# Reading a nanobody interface with holo-[acyl-carrier-protein] synthase

A tryptophan, the only one in the target sequence, marks a largely helical site rich in phenylalanine and arginine. The target is holo-[acyl-carrier-protein] synthase from Methylorubrum extorquens, and the binder is a 119-residue nanobody. Nothing here has been measured: every structure and every effect on binding is a model's prediction.

Target sequence: MILGIGTDLCDIRRIESSLERFGDRFTHRVFTDGERGKCDQRAARGPSYARRFAAKEACAKALGTGMSQGVFWRDMEVVNLPSGQPTLNLTGGAREQLARMVPAGHEARLHLTLTDEPPLAQAFVIIEAVPITATS

Starting nanobody: EVQLVESGGGVVQPGGSLRLSCAASGFISLLSTLSWVRQAPGKGPEWVSSIEVLMDDTMYADSVKGRFTISRDNSKNTLYLQMNSLRPEDTALYYCAKDNPLGGVPERSSQGTLVTVSS

A model of the two together, with the target as the first chain:
């Protein structure tokens, strides 16, 4: 059962401008330590940050709250599964909103895909509820 | 899709004050710039003030500096324009607008709220 869907297009040049103008004030406001660690080791940091920014905006759209009602940017962390596939780890207000959306006897499953074609980065998020029965 | 709804307009005497509100429904990107624009009868649109959502940086048209203050309440998804020392030439239809994240013409238009400054 699909609980929410979100997509976002992010202009990489806007991210690059924010990095230049605000530096750590921007990156610490929006990204977790883990995300900054991954992005800052890249030769071109802009696209890496832009993909993660788009993911957070897409996730907020899928949750149905935007950045209001206690959902914070750092509460939606882009991480990789062992396969290398990206996903989101939700904490704080984002996790609380997700919990409110999930019907009894179900668990949430998040799907994330990322791409970029300069000057744009894109994210797509689906939130689904799956039964937590013994046979699932 | 974002819906913008303005309120707080009315009739006020010269030297008076009004506070306009712009309630947004839907998603506002952290990279967005939110603006107040006004249109006087028989004239084209005039930019009044902007706020960049990321760091709350503000900008003002010269005609309103020192009299108008733009602000934003993220928890309510609401933009404000505090207008002080109002003059007859401030009479206009006021509306808020969000920039297009990809550049170009803003994606949203709204009904606006009428401000009339007269004795």
């Amino acid at each position: 059962m699909i609980l929410g869907i979100g997509t976002d297009l992010c202009d990489i040049r806007r991210i690059e401008s924010s990095l230049e103008r605000f530096g750590d004030r921007f990156t610490h406001r929006v990204f977790t330590d883990g995300e900054r660690g991954k992005c800052d080791q890249r030769a071109a940091r802009g696209p890496s940050y832009a993909r993660r920014f788009a993911a957070k905006e897409a996730c907020a759209k899928a949750l149905g709250t935007g950045m209001s009602q206690g959902v914070f940017w750092r509460d939606m962390e882009v991480v990789n599964l062992p396969s290398g596939q990206p996903t989101l780890n939700l904490t704080g207000g984002a996790r609380e909103q997700l919990a409110r959306m999930v019907p009894a006897g179900h668990e949430a499953r998040l799907h994330l895909t990322l791409t970029d074609e300069p000057p744009l980065a894109q994210a797509f998020v689906i939130i689904e509820a799956v039964p937590i029965t013994a046979t699932s | 899709e974002v819906q913008l709804v303005e309120s707080g307009g009315g009739v006020v005497q010269p030297g008076g004050s009004l506070r306009l509100s712009c309630a947004a429904s839907g998603f506002i990107s952290l990279l967005s710039t939110l603006s107040w624009v006004r249109q006087a009868p028989g004239k084209g649109p005039e930019w009044v003030s902007s706020i960049e959502v990321l760091m709350d940086d503000t900008m003002y048209a010269d005609s309103v500096k020192g009299r108008f203050t733009i602000s934003r309440d993220n928890s309510k998804n609401t933009l404000y324009l505090q207008m002080n020392s109002l003059r007859p030439e401030d009479t206009a239809l006021y509306y808020c607008a969000k920039d297009n994240p990809l550049g170009g013409v803003p994606e949203r238009s709204s009904q606006g709220t009428l401000v009339t400054v007269s004795s």

Residues are numbered sequentially along each chain, not by an antibody scheme. Each variant is made from, and compared with, the best design so far, called the incumbent.

## The first and third binding loops

The first variant changes binder proline 101 to asparagine, in the third loop. The starting design cannot be placed reliably on the target, so the proline's contacts are unknown. Predicted binding holds about level, and the proline stays. The placement remains too uncertain to interpret.

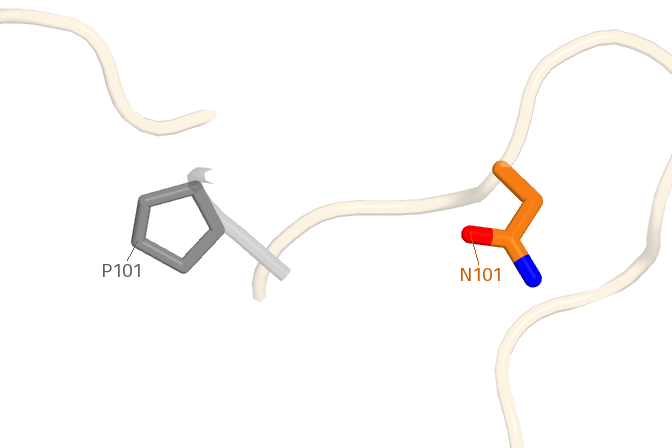
Proline 101 to asparagine, with the old binder laid onto the new pose, the old side chain gray and the new one orange; target residues, blue elsewhere, are too distant to draw. Throughout, dashed lines are the polar contacts of just the one model drawn; the description keeps to bonds found in a majority of the models.

Next comes leucine 31 to valine, in the binder's first loop, again with no known contacts. This variant is expected to fall short of the incumbent, so leucine is kept. Valine is shorter and branches nearer the backbone, but without a trustworthy pose the cause stays open.

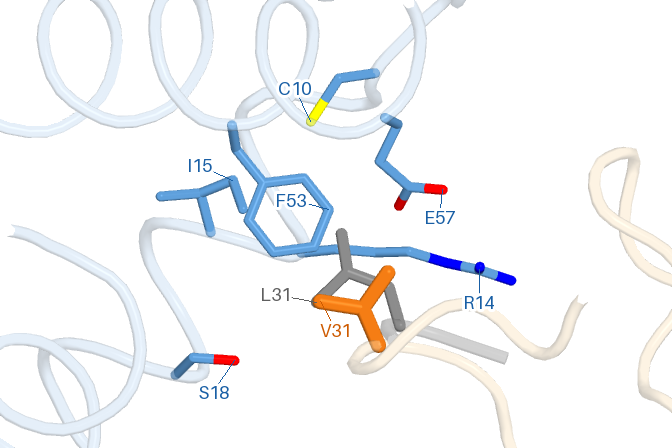
Leucine 31 to valine, with target Cys10, Arg14, Ile15, Ser18, Phe53 and Glu57.

Changing leucine 102 to valine makes the same substitution in the third loop, where contacts are equally unknown. With it in place, the binder is predicted to roughly match the incumbent, which stays. There is still no dependable pose to explain the result.

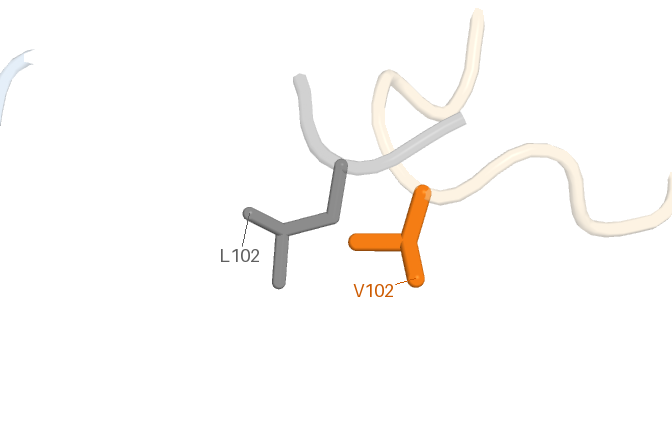
Leucine 102 to valine, with the old binder laid onto the new pose and no target residue near enough to draw.

Back in the first loop, a variant changes leucine 30 to glycine, removing a side chain whose partners are unknown. The modelled binder engages the target far more strongly and becomes the incumbent. It now has a credible pose, with the Gly30 backbone hydrogen-bonded to target Glu57. Glycine probably gives the loop the room or flexibility to lie close against this helix.

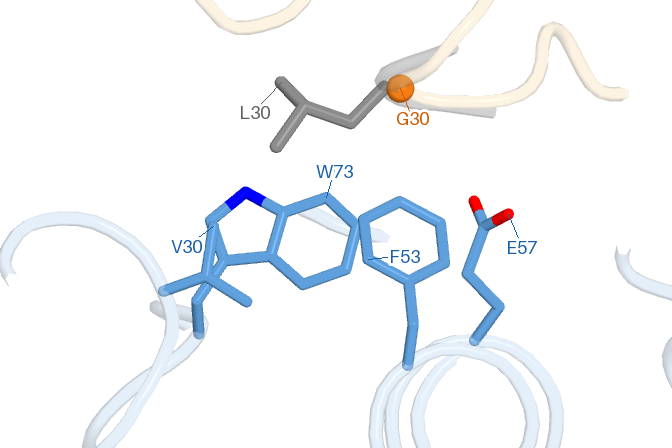
Leucine 30 to glycine, with target Val30, Phe53, Glu57 and Trp73.

## Around the target's aromatic patch

In the binder's second loop, glutamate 52 to aspartate comes together with leucine 54 to isoleucine. Glu52 forms a salt bridge with target Arg21 and rests against Phe22. Leu54 nestles among target Phe26, Arg29, Val30 and Trp73, its backbone hydrogen-bonded to Arg29.

Computed binding holds about steady, and neither change is carried forward. Ile54 keeps the leucine's contacts and adds target Phe53, while binder Leu31 reaches target Phe26. Asp52 still touches Phe22, but both it and binder Asp57 lack the earlier salt bridges to Arg21. Extra packing may offset the lost charge pairing, though the two changes cannot be judged separately.

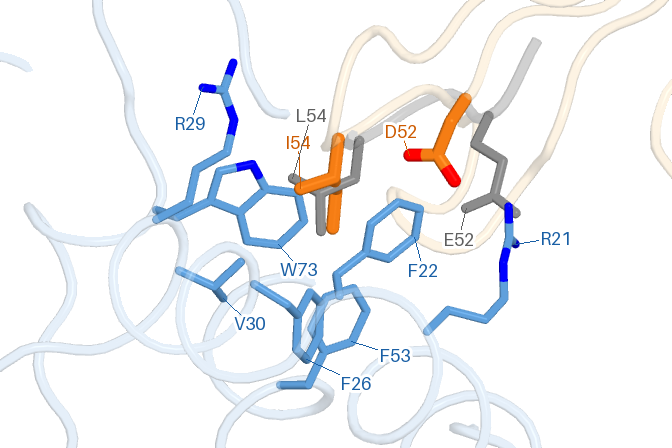
Glutamate 52 to aspartate and leucine 54 to isoleucine, with target Arg21, Phe22, Phe26, Arg29, Val30, Phe53 and Trp73.

Changing glycine 30 to histidine puts a side chain where only the binder's backbone meets target Glu57. The variant is expected to bind less well than the incumbent, and glycine stays. His30 hydrogen-bonds to Glu57 and presses against target Met67 and Trp73.

Elsewhere, however, binder Phe27, Ser29 and Asp56 lose their respective contacts with target Gly66, Glu57 and Arg29, and binder Lys98 approaches the like charge of target Arg14. Bulk here seems to disturb how the binder sits, which would also fit leucine's poor showing. A residue can gain contacts at the expense of the wider interface.

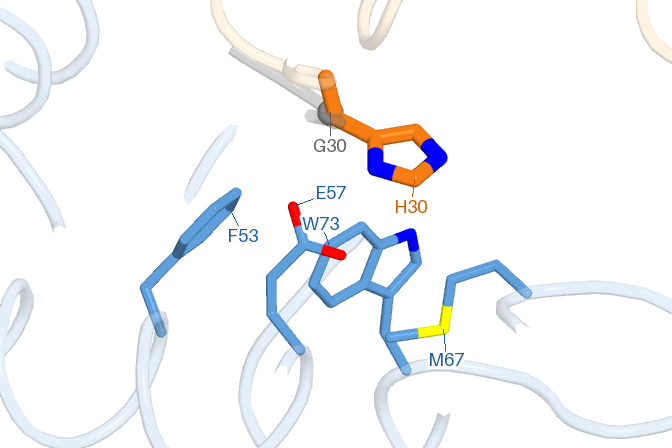
Glycine 30 to histidine, with target Phe53, Glu57, Met67 and Trp73.

## The arginine-rich face and its margins

The binder has its own residue 57, which pairs with target Arg21 and leans on Phe22. With aspartate 57 to glutamate in place, the binder is predicted to perform much like the incumbent, so aspartate remains. The longer side chain keeps Phe22 but pairs with target Arg25 instead. Binder Glu52 loses its Phe22 contact, and binder Asp99 its salt bridge to target Arg14. With several arginines nearby, either acid can apparently find a partner.

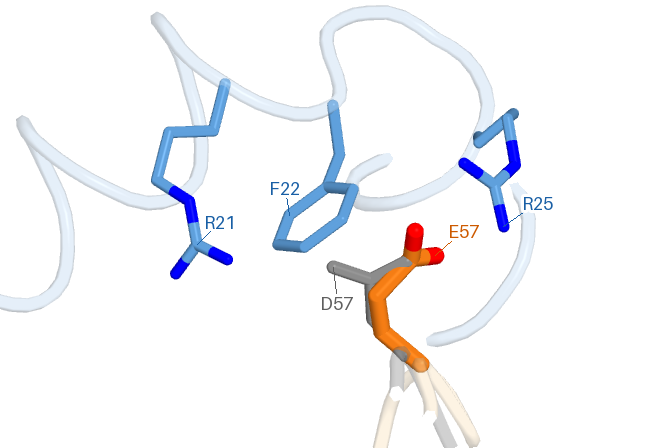
Aspartate 57 to glutamate, with target Arg21, Phe22 and Arg25.

Another variant combines glutamate 52 to tyrosine with aspartate 57 to glutamate. Both original binder residues pair with target Arg21 and touch Phe22. The modelled variant engages the target more strongly, and both changes enter the incumbent.

Tyr52 lies against Phe22 and hydrogen-bonds to target Ser18, while binder Glu57 maintains the Arg21 salt bridge and its own Phe22 contact. Because the change at 57 is neutral alone, tyrosine is the likelier source of the gain. Its ring suits an aromatic neighbour, and its hydroxyl suits a serine.

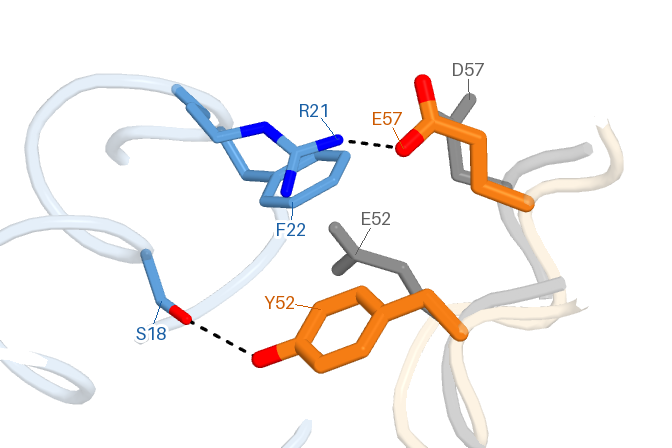
Glutamate 52 to tyrosine and aspartate 57 to glutamate, with target Ser18, Arg21 and Phe22.

Valine 53 to leucine and proline 106 to tryptophan together enlarge binder residues that have no lasting contact with the target. Predicted binding worsens, and both changes are dropped. Neither new side chain finds a steady partner. Binder Asp99 gains packing against target Arg14, while binder Asn74 loses its hydrogen bond to the backbone of target Met67. The effect is presumably indirect and cannot be assigned to either change alone.

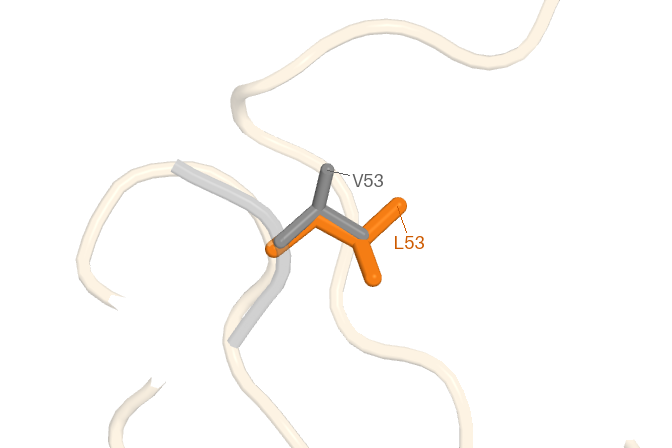
Valine 53 to leucine, with no target residue near enough to draw.

Changing aspartate 56 to glycine replaces a binder residue that forms a salt bridge with target Arg29. The variant is expected to surpass the incumbent slightly, and takes its place. Gly56 has no persistent target partner, so the contacts do not explain the gain. Perhaps glycine eases the loop's turn, or the salt bridge barely repays the cost of stripping water from its charges.

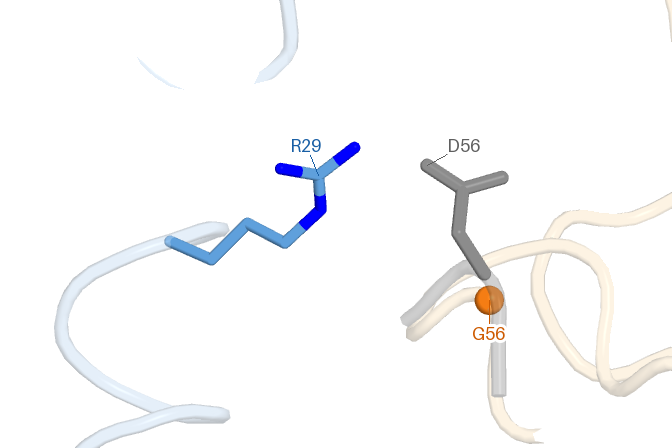
Aspartate 56 to glycine, with target Arg29.

Changing binder glutamate 57 to aspartate shortens the acid that meets target Arg21 and Phe22. The binder is computed to roughly match the incumbent, so glutamate stays. Aspartate makes the same contacts, suggesting that length matters little here and supporting Tyr52 as the source of the earlier paired gain.

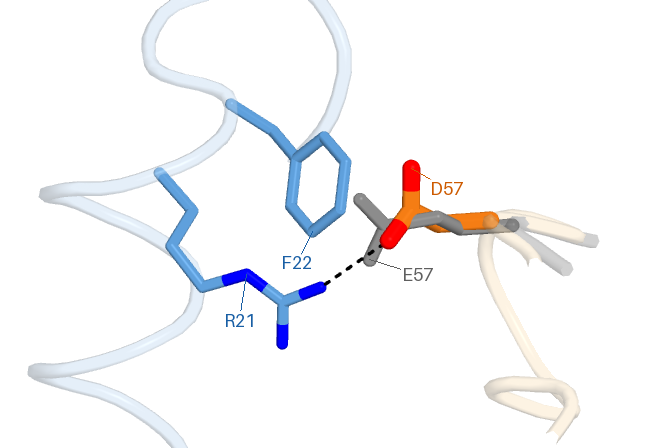
Glutamate 57 to aspartate, with target Arg21 and Phe22.

Proline 106 to leucine alters a third-loop position with no stable hold on the target. The modelled variant engages about as strongly as the incumbent, and proline is retained. Leucine finds no regular partner either, which probably explains the indifference.

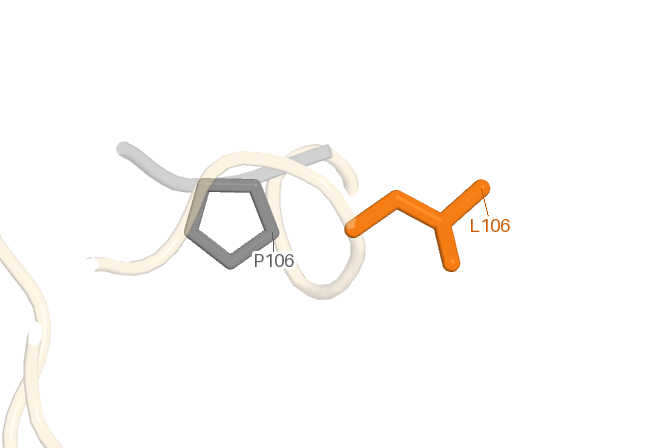
Proline 106 to leucine, with the old binder laid onto the new pose and no target residue near enough to draw.

## Nonpolar contacts along the helices

Leucine 31 to serine puts a small polar group where the binder packs against target Arg14, Ile15 and Phe53. Predicted binding worsens, and leucine stays. Ser31 hydrogen-bonds to Arg14 and still touches it and Phe53, but no longer reaches Ile15.

Binder Phe27 shifts from target Glu57 to Gly64 and Thr65, and binder Asn100 meets target Arg14 as binder Asp99 loses its salt bridge there. Taken with the earlier valine result, this suggests that position 31 needs leucine's nonpolar reach.

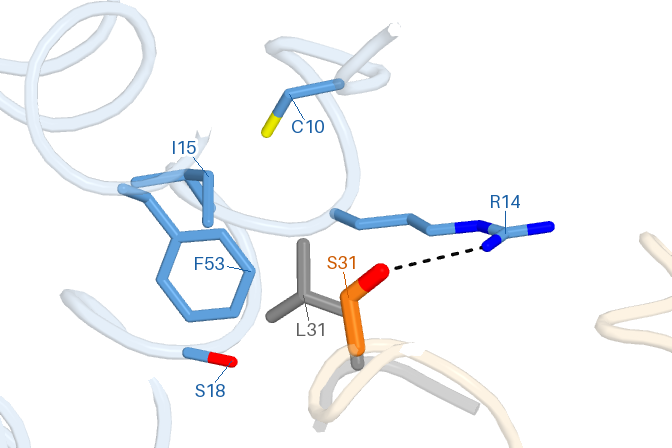
Leucine 31 to serine, with target Cys10, Arg14, Ile15, Ser18 and Phe53.

Methionine 55 to leucine changes a binder residue lying among target Phe22, Arg25, Phe26 and Arg29. The variant is expected to fall short of the incumbent, so methionine is kept. Leu55 touches the same residues. Binder Leu31 gains a backbone hydrogen bond to target Arg14 and contact with Phe26, and binder Leu54 adds packing against target Arg29. Binder Glu57, however, loses its salt bridge to target Arg21. Flexible, unbranched methionine may fit this space without displacing its neighbours.

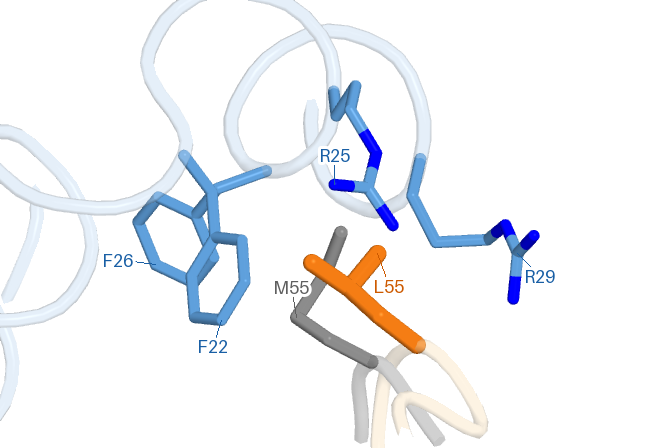
Methionine 55 to leucine, with target Phe22, Arg25, Phe26 and Arg29.

## The whole interface

The best design carries leucine 30 to glycine, glutamate 52 to tyrosine, aspartate 56 to glycine and aspartate 57 to glutamate. It is predicted to bind far better than the start, with moderate confidence in the modelled interface.

Final nanobody: EVQLVESGGGVVQPGGSLRLSCAASGFISGLSTLSWVRQAPGKGPEWVSSIYVLMGETMYADSVKGRFTISRDNSKNTLYLQMNSLRPEDTALYYCAKDNPLGGVPERSSQGTLVTVSS

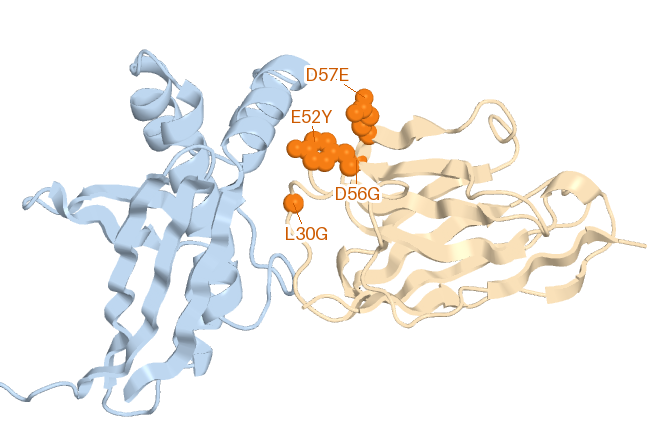
The final complex, with the target pale blue, the binder pale orange and side chains that differ from the start as orange spheres.

In the binder's first loop, the predictions favor glycine at 30, which joins Ser29 in hydrogen-bonding to target Glu57, and leucine at 31 against target Arg14, Ile15 and Phe53. In the second loop they favor tyrosine at 52 beside target Ser18 and Phe22, leucine or possibly isoleucine at 54 against target Trp73, and methionine at 55. Glycine has a slight edge at 56, and either acid serves at 57. Binder Phe27, Asn74 and Asp99 add packing, a hydrogen bond and a salt bridge, respectively, though no variant changes them.

The predictions argue against bulk at binder position 30, a shorter side chain at 31 and leucine's branching at 55, even when such a change brings new contacts.